# Minibinder design against bacterial PTS sugar transporter subunit IIA

Target sequence: MRIADHISSKTIKIGLTGKTKDEILKEMVEVLSNSGNIKDPNRIYEAVVERERLCSTGFEHGVAIPHPRQGQPDIVENLTIAFGSSKNGVDFEALDEEPVYIFFMLAAPNDQEHLRALARLSRMLKKEEFREELNKAKTPDDVLKLISKREEELS

Starting binder: MSKRERRREAKRRLQKAYFEILEFLDSDGPSEETRQKVKKKYEKFKKVAPDLPSAVELAEELESYLQ

Backbone model:
């Protein structure tokens, strides 16, 4: 399973406009839904909000990975990943109490793909250079190339 | 520390352990030693943050994939 196979320019938004955590979650669900893989965006939003309520998916160093707790077999056709960047950052209740600028949202049709994708993204985002390059990305193609390169480094 | 401050610190530690467990799940063939370290960290957080049951429940779901 490769992250690069489940994200496309349709699910990449450079310049998120949300100013609050909830606005960002709504905006990222919209970006994710551009894939055509989401049968019920409102139900994905509700599942993501419920997961965030348990504890924030905000990492240290300005990144977050909002996601449902589990695979969503009835409303997700295929593993789908969205990327969004926020120029000014958003208070996302992150672990280090700093703003979050980089968001990956995922939704999967089953638990195995869900956990594998979440784990792979988390590992990719540990590298400072990758996070810095994502913050500088200007086009969806820039993001796709960065993701492919980073994932090859983990192989 | 106040009760609220202790809960915030416990929540931060649990969030960090959650992401560390995620990274373990992506590792190629983790050693038995590494598995035991992750299990020990999880059990320690369960004891330290008993009033955060939703976060403990989430950590338990992640641990099931260590089986």
């Amino acid at each position: 399973m490769r992250i690069a196979d489940h994200i496309s320019s349709k699910t990449i938004k450079i310049g998120l406009t949300g100013k609050t955590k909830d606005e960002i979650l709504k905006e990222m669900v919209e970006v994710l839904s551009n894939s055509g893989n989401i049968k019920d965006p409102n139900r994905i939003y509700e599942a993501v909000v419920e997961r965030e309520r348990l504890c924030s998916t905000g990492f240290e160093h300005g990144v977050a990975i909002p996601h449902p707790r589990q695979g969503q077999p009835d409303i997700v056709e295929n593993l789908t990943i969205a990327f969004g960047s926020s120029k000014n950052g958003v208070d996302f209740e992150a672990l280090d109490e700093e703003p979050v600028y980089i968001f990956f949202m995922l939704a999967a049709p089953n638990d195995q793909e869900h956990l594998r994708a979440l784990a792979r993204l988390s590992r990719m985002l540990k590298k400072e250079e990758f996070r810095e390059e994502l913050n500088k990305a200007k086009t969806p193609d820039d993001v796709l190339k960065l993701i492919s390169k980073r994932e090859e480094e983990l192989s | 520390m106040s009760k609220r401050e202790r809960r915030r610190e416990a929540k931060r530690r649990l969030q960090k352990a959650y992401f560390e467990i995620l990274e373990f799940l992506d590792s190629d063939g983790p050693s038995e030693e590494t598995r035991q370290k992750v299990k020990k960290k999880y059990e320690k957080f369960k004891k330290v943050a008993p009033d955060l049951p939703s976060a403990v429940e989430l950590a338990e779901e992640l641990e099931s994939y260590l089986q």

All structures here are computed, and calculation rather than measurement decides whether each mutation helps, hurts or leaves binding alone.

## Q36A + S54E + L62F

The first candidate replaces Gln36 in the binder's second helix and Ser54 and Leu62 in its third. Their original contacts are unknown, since the starting binder cannot be placed reliably on the target.

The combination is a predicted gain and becomes the current lead. Glu54 rests against target Leu54 and Phe62 against target Leu115, while Ala36 has no lasting partner. A larger hydrophobic face on Leu115 may help seat the binder, though no mutation is tested alone.

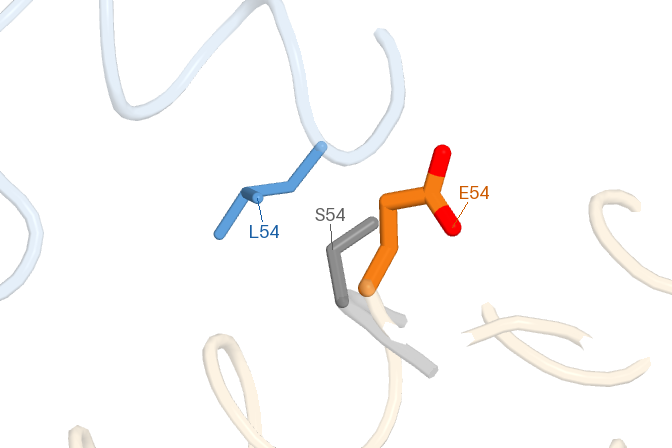
S54E beside target Leu54, with the old side chain in gray, the new one in orange and target residues in blue. Dashes in these pictures mark polar contacts in a single prediction; the text goes by what most predictions agree on, which may be fewer bonds.

## Y65R

Binder Tyr65, in the third helix, only grazes target Leu115. Arginine here is predicted to weaken binding and is dropped. The binder no longer docks convincingly, perhaps because a flexible positive side chain suits that hydrophobic neighbor less than a ring does.

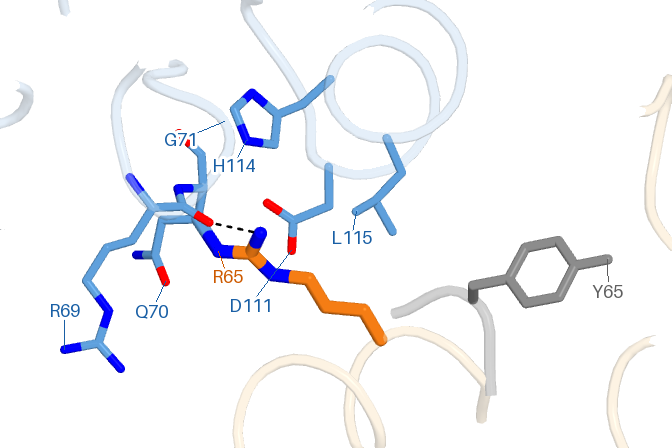
Y65R with target Arg69, Gln70, Asp111, His114 and Leu115.

## Y18L + F19L

Two aromatic residues in the binder's first helix become leucine. Tyr18 hydrogen-bonds to target His67, and Phe19 lies against target Phe59 and Ser122.

The pair is predicted to be roughly harmless, and the current lead stays. Leu18 makes no persistent contact, and binder Gln15 loses its bond to the backbone of target Ser56. Leu19 still covers Phe59, which may be the contact that matters most here.

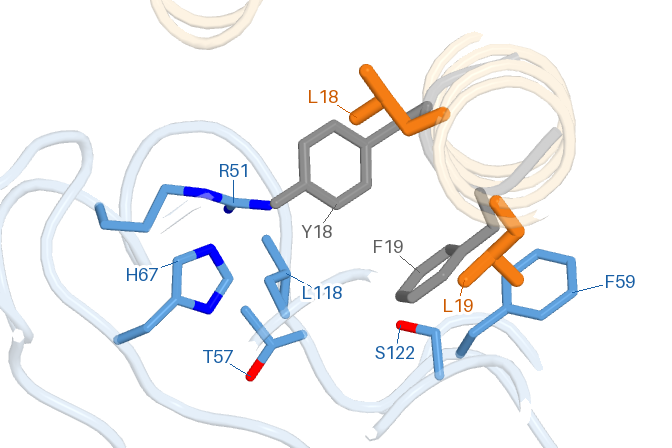
Y18L + F19L with target Phe59, His67, Leu118 and Ser122.

## L25V

Leu25, late in the binder's first helix, just reaches target Ala119. Shortening it to valine brings a large predicted gain and a new lead.

Val25 nestles against both Leu115 and Ala119 of the target. Next to it, binder Ser27 takes over from Asp26 as the partner of target Arg120. The compact side chain probably lets the two helices settle together more closely.

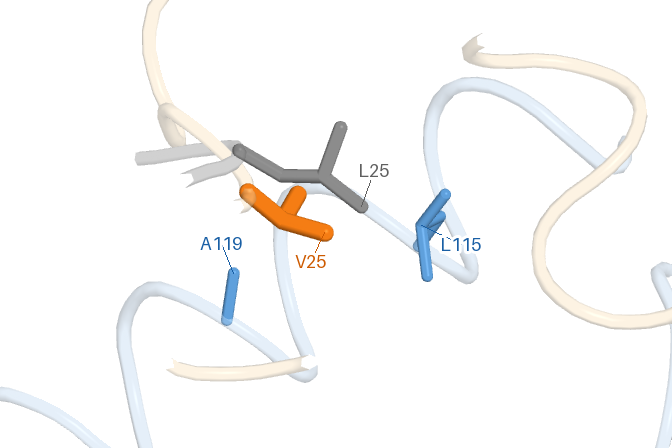
L25V with target Leu115 and Ala119.

## Q15L

Gln15, in the binder's first helix, contacts target Cys55 and Leu95 and hydrogen-bonds to the backbone of target Ser56, Gly58 and Glu93. The calculation strongly disfavors leucine, so glutamine stays.

Leu15 touches target Cys55, Phe59 and Leu95 but cannot form those bonds, and the salt bridge from binder Arg12 to target Glu97 also disappears. In this pose, extra hydrophobic contact apparently cannot repay the loss of a polar anchor.

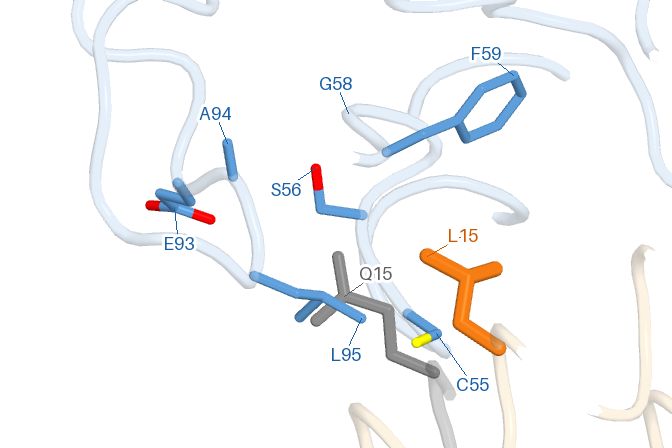
Q15L with target Cys55, Ser56, Gly58, Phe59, Glu93 and Leu95.

## R12A + V25F + G29W

Binder Arg12, in the first helix, pairs with target Glu97 and bonds to the backbone of target Leu95. Val25 sits on target Leu115 and Ala119, and Gly29, in the following loop, skims target Arg116.

This candidate is a much poorer predicted binder and is set aside. Ala12 loses both polar links, Phe25 keeps only Leu115, and Trp29 merely brushes target Gln112 and Leu115. Lost anchoring and excess bulk are both plausible causes.

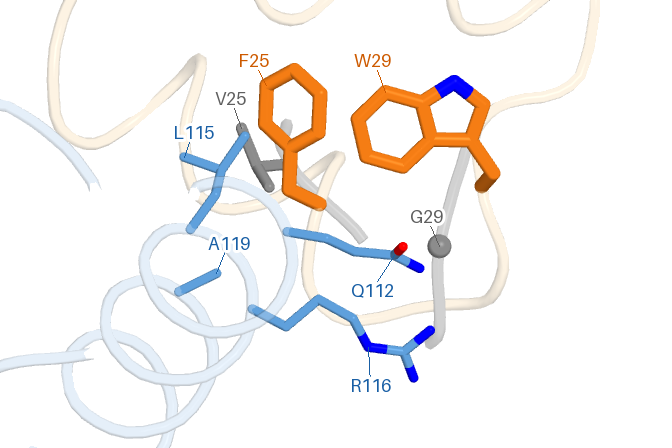
V25F + G29W with target Gln112, Leu115, Arg116 and Ala119.

## E23D + E60F + S64T

Binder Glu23, in the first helix, forms a salt bridge with target Lys126. In the third helix, Glu60 pairs with target Arg69, and Ser64 lightly touches target Asp111, Gln112 and Leu115.

Together these mutations are predicted to strengthen binding, and all are carried forward. Asp23 keeps the bridge, Phe60 lies on target Arg69 and Gln70, and Thr64 meets target Gln70 and Asp111. The pose shifts: binder Gln15 and Tyr18 now contact target Phe59, and Gln15 bonds to target Glu60. Better coverage of Phe59 may contribute, but no single mutation can be credited.

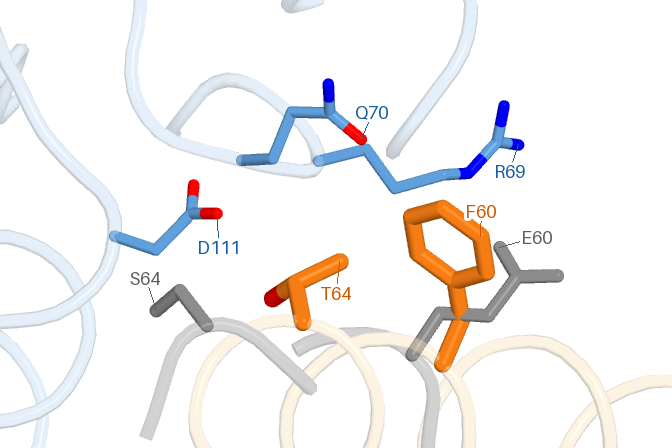
E60F + S64T with target Arg69, Gln70 and Asp111, the old binder laid onto the new pose.

## P30A

Pro30, in the loop after the binder's first helix, leans on target Arg116. Alanine causes a large predicted loss, and proline is retained.

Ala30 only brushes target Gln112. Farther away, binder Leu58 leaves target Phe59 and binder Glu61 loses packing against target His67. Proline's rigid ring may both supply a contact and hold the helices in register.

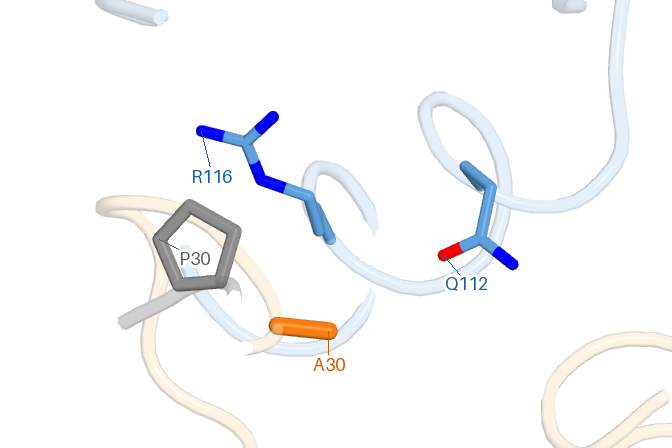
P30A with target Gln112 and Arg116.

## V25L + D26S + E54K

Binder Val25 now contacts target Arg116 and Ala119. Its neighbor Asp26 sits on Ala119 and forms salt bridges with target Arg120 and Arg123, while binder Glu54 touches target Cys55.

The set is predicted to be very harmful and is discarded. No reliable pose remains. It undoes the favored valine and makes the binder more positive opposite an arginine-rich surface, and either could be responsible.

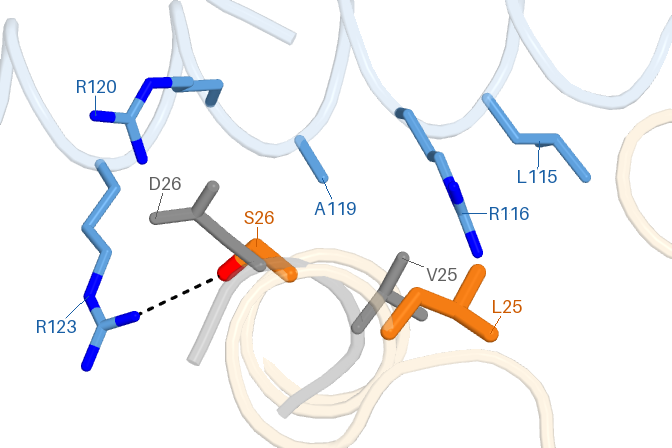
V25L + D26S with target Leu115, Arg116, Ala119, Arg120 and Arg123.

## F19W + D26H

Binder Phe19 rests on target Phe59, and Asp26 engages target Ala119, Arg120 and Arg123. Substituting both gives a far poorer predicted binder, leaving the current lead in place.

Trp19 spreads across target Thr57, Phe59 and Ile65, but His26 scarcely reaches target Arg116. The binder moves, pulling its Gln15 and Tyr18 off Phe59. Losing the salt bridges is a likely cost, although the larger ring may also force the movement.

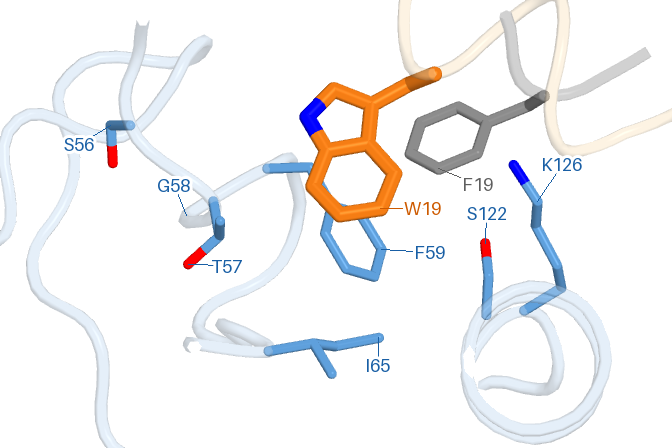
F19W with target Thr57, Phe59, Ile65, Ser122 and Lys126.

## G29I

In the current lead, loop residue Gly29 has no stable contact with the target. Isoleucine is nevertheless predicted to weaken binding sharply and is not kept.

Ile29 finds no partner either, so its own contacts do not explain the result. The pose changes, separating binder Tyr18 from target Phe59 and binder Asp26 from target Ala119. The turn may need a backbone shape that glycine adopts easily and a branched residue resists.

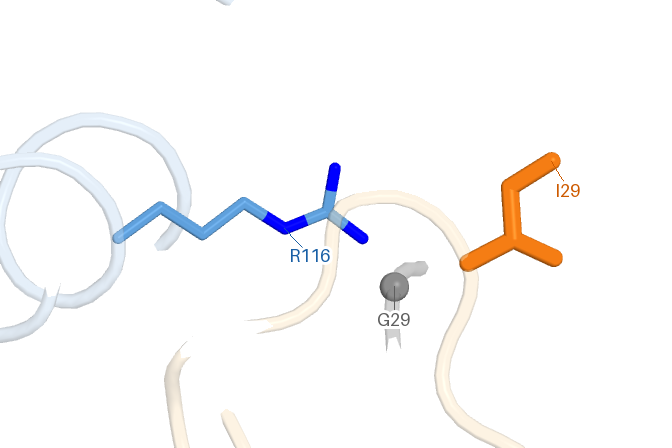
G29I near target Arg116.

## E61H

Glu61, in the binder's third helix, forms a salt bridge with target Arg51 and both touches and hydrogen-bonds to target His67. Histidine is heavily disfavored by the calculation, so glutamate remains.

His61 instead bonds to the backbone of target Arg69 and contacts Arg69, Gln70 and Leu115. Binder Tyr18 and Pro30 lose their hold on target Phe59 and Arg116, respectively. The new contacts seem a poor substitute for a carboxylate that complements both Arg51 and His67.

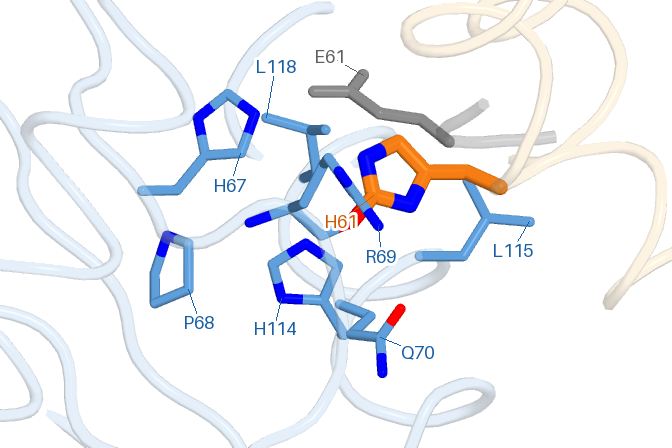
E61H with target His67, Arg69, Gln70 and Leu115.

## D26L + S27E + Y65F

Binder Asp26 bridges target Arg120 and Arg123, with Ser27 just touching Arg123. Binder Tyr65 lies against target Gln112 and Leu115.

The result is a large predicted loss, and the current lead is unchanged. Glu27 takes over both salt bridges, Leu26 only grazes target Arg116, and Phe65 keeps Leu115 alone. Moving the acid one position along may drag the helix out of place, since binder Gln15 and Tyr18 leave target Phe59. The missing tyrosine hydroxyl could also contribute.

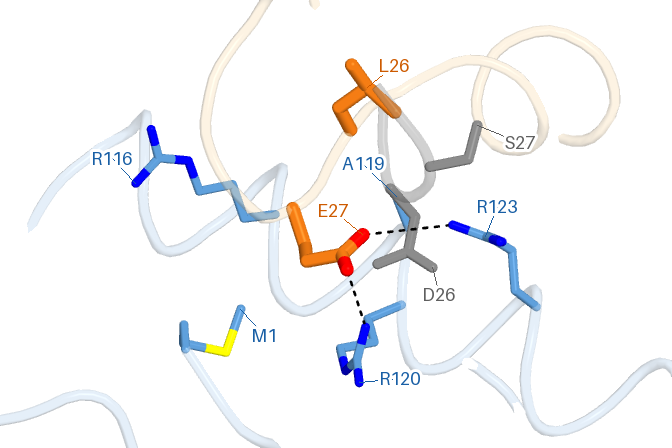
D26L + S27E with target Arg116, Ala119, Arg120 and Arg123.

## Q15F + P53Y + T64R

Binder Gln15 contacts target Phe59 and bonds to target Glu60. In the third helix, Pro53 skims target Leu54, and Thr64 meets target Gln70 and Asp111.

Predicted binding falls steeply, and none of the mutations is kept. With no trustworthy pose, the cause is uncertain. All the replacements add bulk, and Arg64 may bring positive charge too near target Arg69.

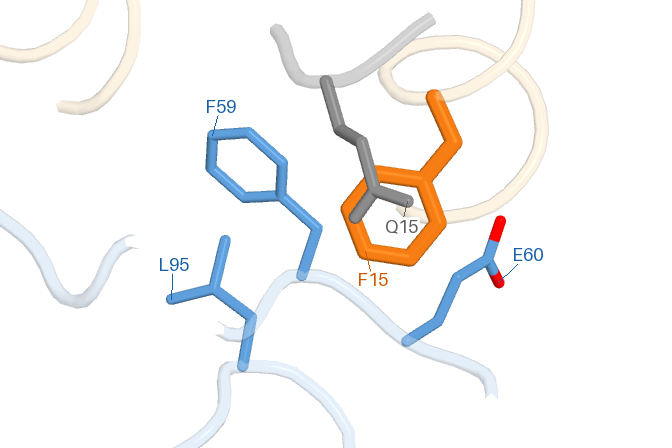
Q15F with target Phe59, Glu60 and Leu95.

## P30A + K41Y + F60E

Binder Pro30 contacts target Arg116, and Phe60 covers target Arg69 and Gln70. Lys41, in the binder's second helix, has no regular partner on the target.

The calculation strongly disfavors this candidate, which is dropped. Ala30 and Tyr41 make no steady contact, and binder Glu60 regains its bridge to Arg69. The pose shifts, again taking binder Gln15 and Tyr18 off target Phe59. P30A alone already gives a large predicted loss, so this says little about the other mutations.

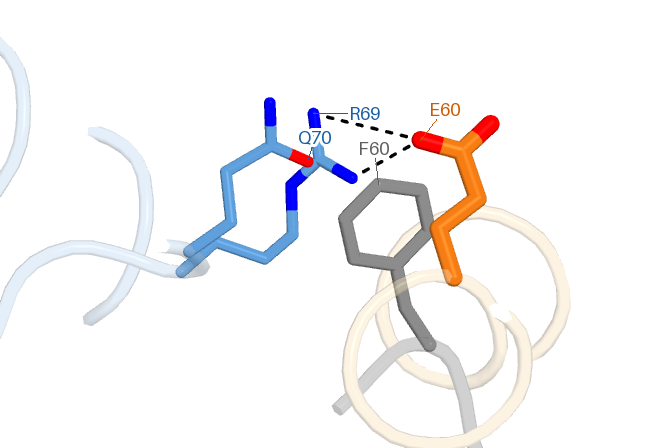
F60E with target Arg69 and Gln70.

## Q15L + F24I

Binder Gln15 touches target Phe59 and hydrogen-bonds to target Glu60. Phe24, also in the first helix, makes no sustained contact with the target.

The pair is predicted to be helpful and becomes the current lead. Leu15 lies against target Phe59 and Leu95, Ile24 still has no partner, and binder Thr64 lets go of target Asp111. Q15L previously removed a network of backbone hydrogen bonds, but the shifted pose has already given these up, so leucine may now cost less. F24I could also help indirectly, and the two effects cannot be separated.

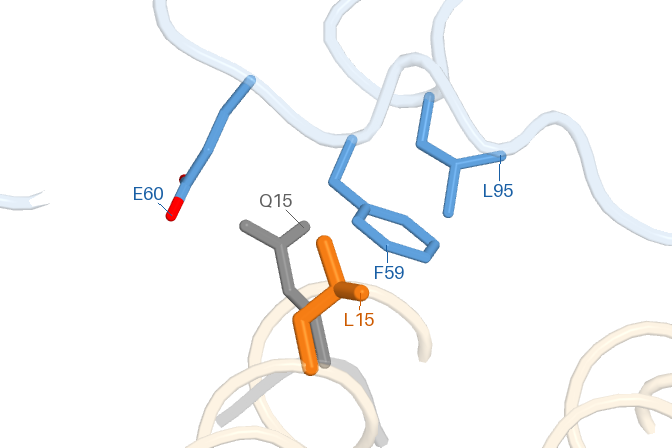
Q15L with target Phe59, Glu60 and Leu95.

## The resulting design

The best design overall carries Q15L + E23D + F24I + L25V + Q36A + S54E + E60F + L62F + S64T. It is a far better predicted binder than the start, with a confidently modelled interface.

Final binder: MSKRERRREAKRRLLKAYFEILDIVDSDGPSEETRAKVKKKYEKFKKVAPDLPEAVELAFEFETYLQ

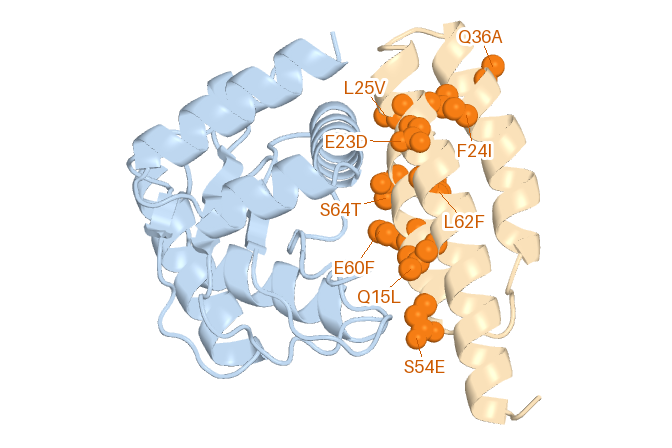
The final complex, with the target in pale blue, the binder in pale orange and side chains that differ from the start as orange spheres.

## What this target wants

The predictions favor hydrophobic cover over two target patches. Binder Leu15, Tyr18, Phe19 and Leu58 gather on target Phe59, while Leu22, Val25, Phe62 and Tyr65 cover target Leu115, with Leu22 and Val25 also reaching Ala119. Position 25 does best with compact valine. Position 15 depends on context, with glutamine preferred where it can bond to the target backbone.

Around these patches, the models favor complementary charges. Binder Asp26 pairs with target Arg120 and Arg123, and binder Glu61 with target Arg51 and His67. Every candidate that replaces either is a large predicted loss, though only Glu61 is tested alone. Binder Asp23 adds a bridge to target Lys126, binder Glu57 to target Arg51 and Arg69, and binder Arg4 and Arg8 to target Glu97. Binder Phe60 and Thr64 supply packing on target Arg69 and Gln70, respectively.

The calculations also favor keeping Gly29 and Pro30 in the binder's loop. They argue against bulk at positions 25 and 29, arginine at 65, and removing or relocating the acids at 26 and 61, even when the replacement makes new contacts.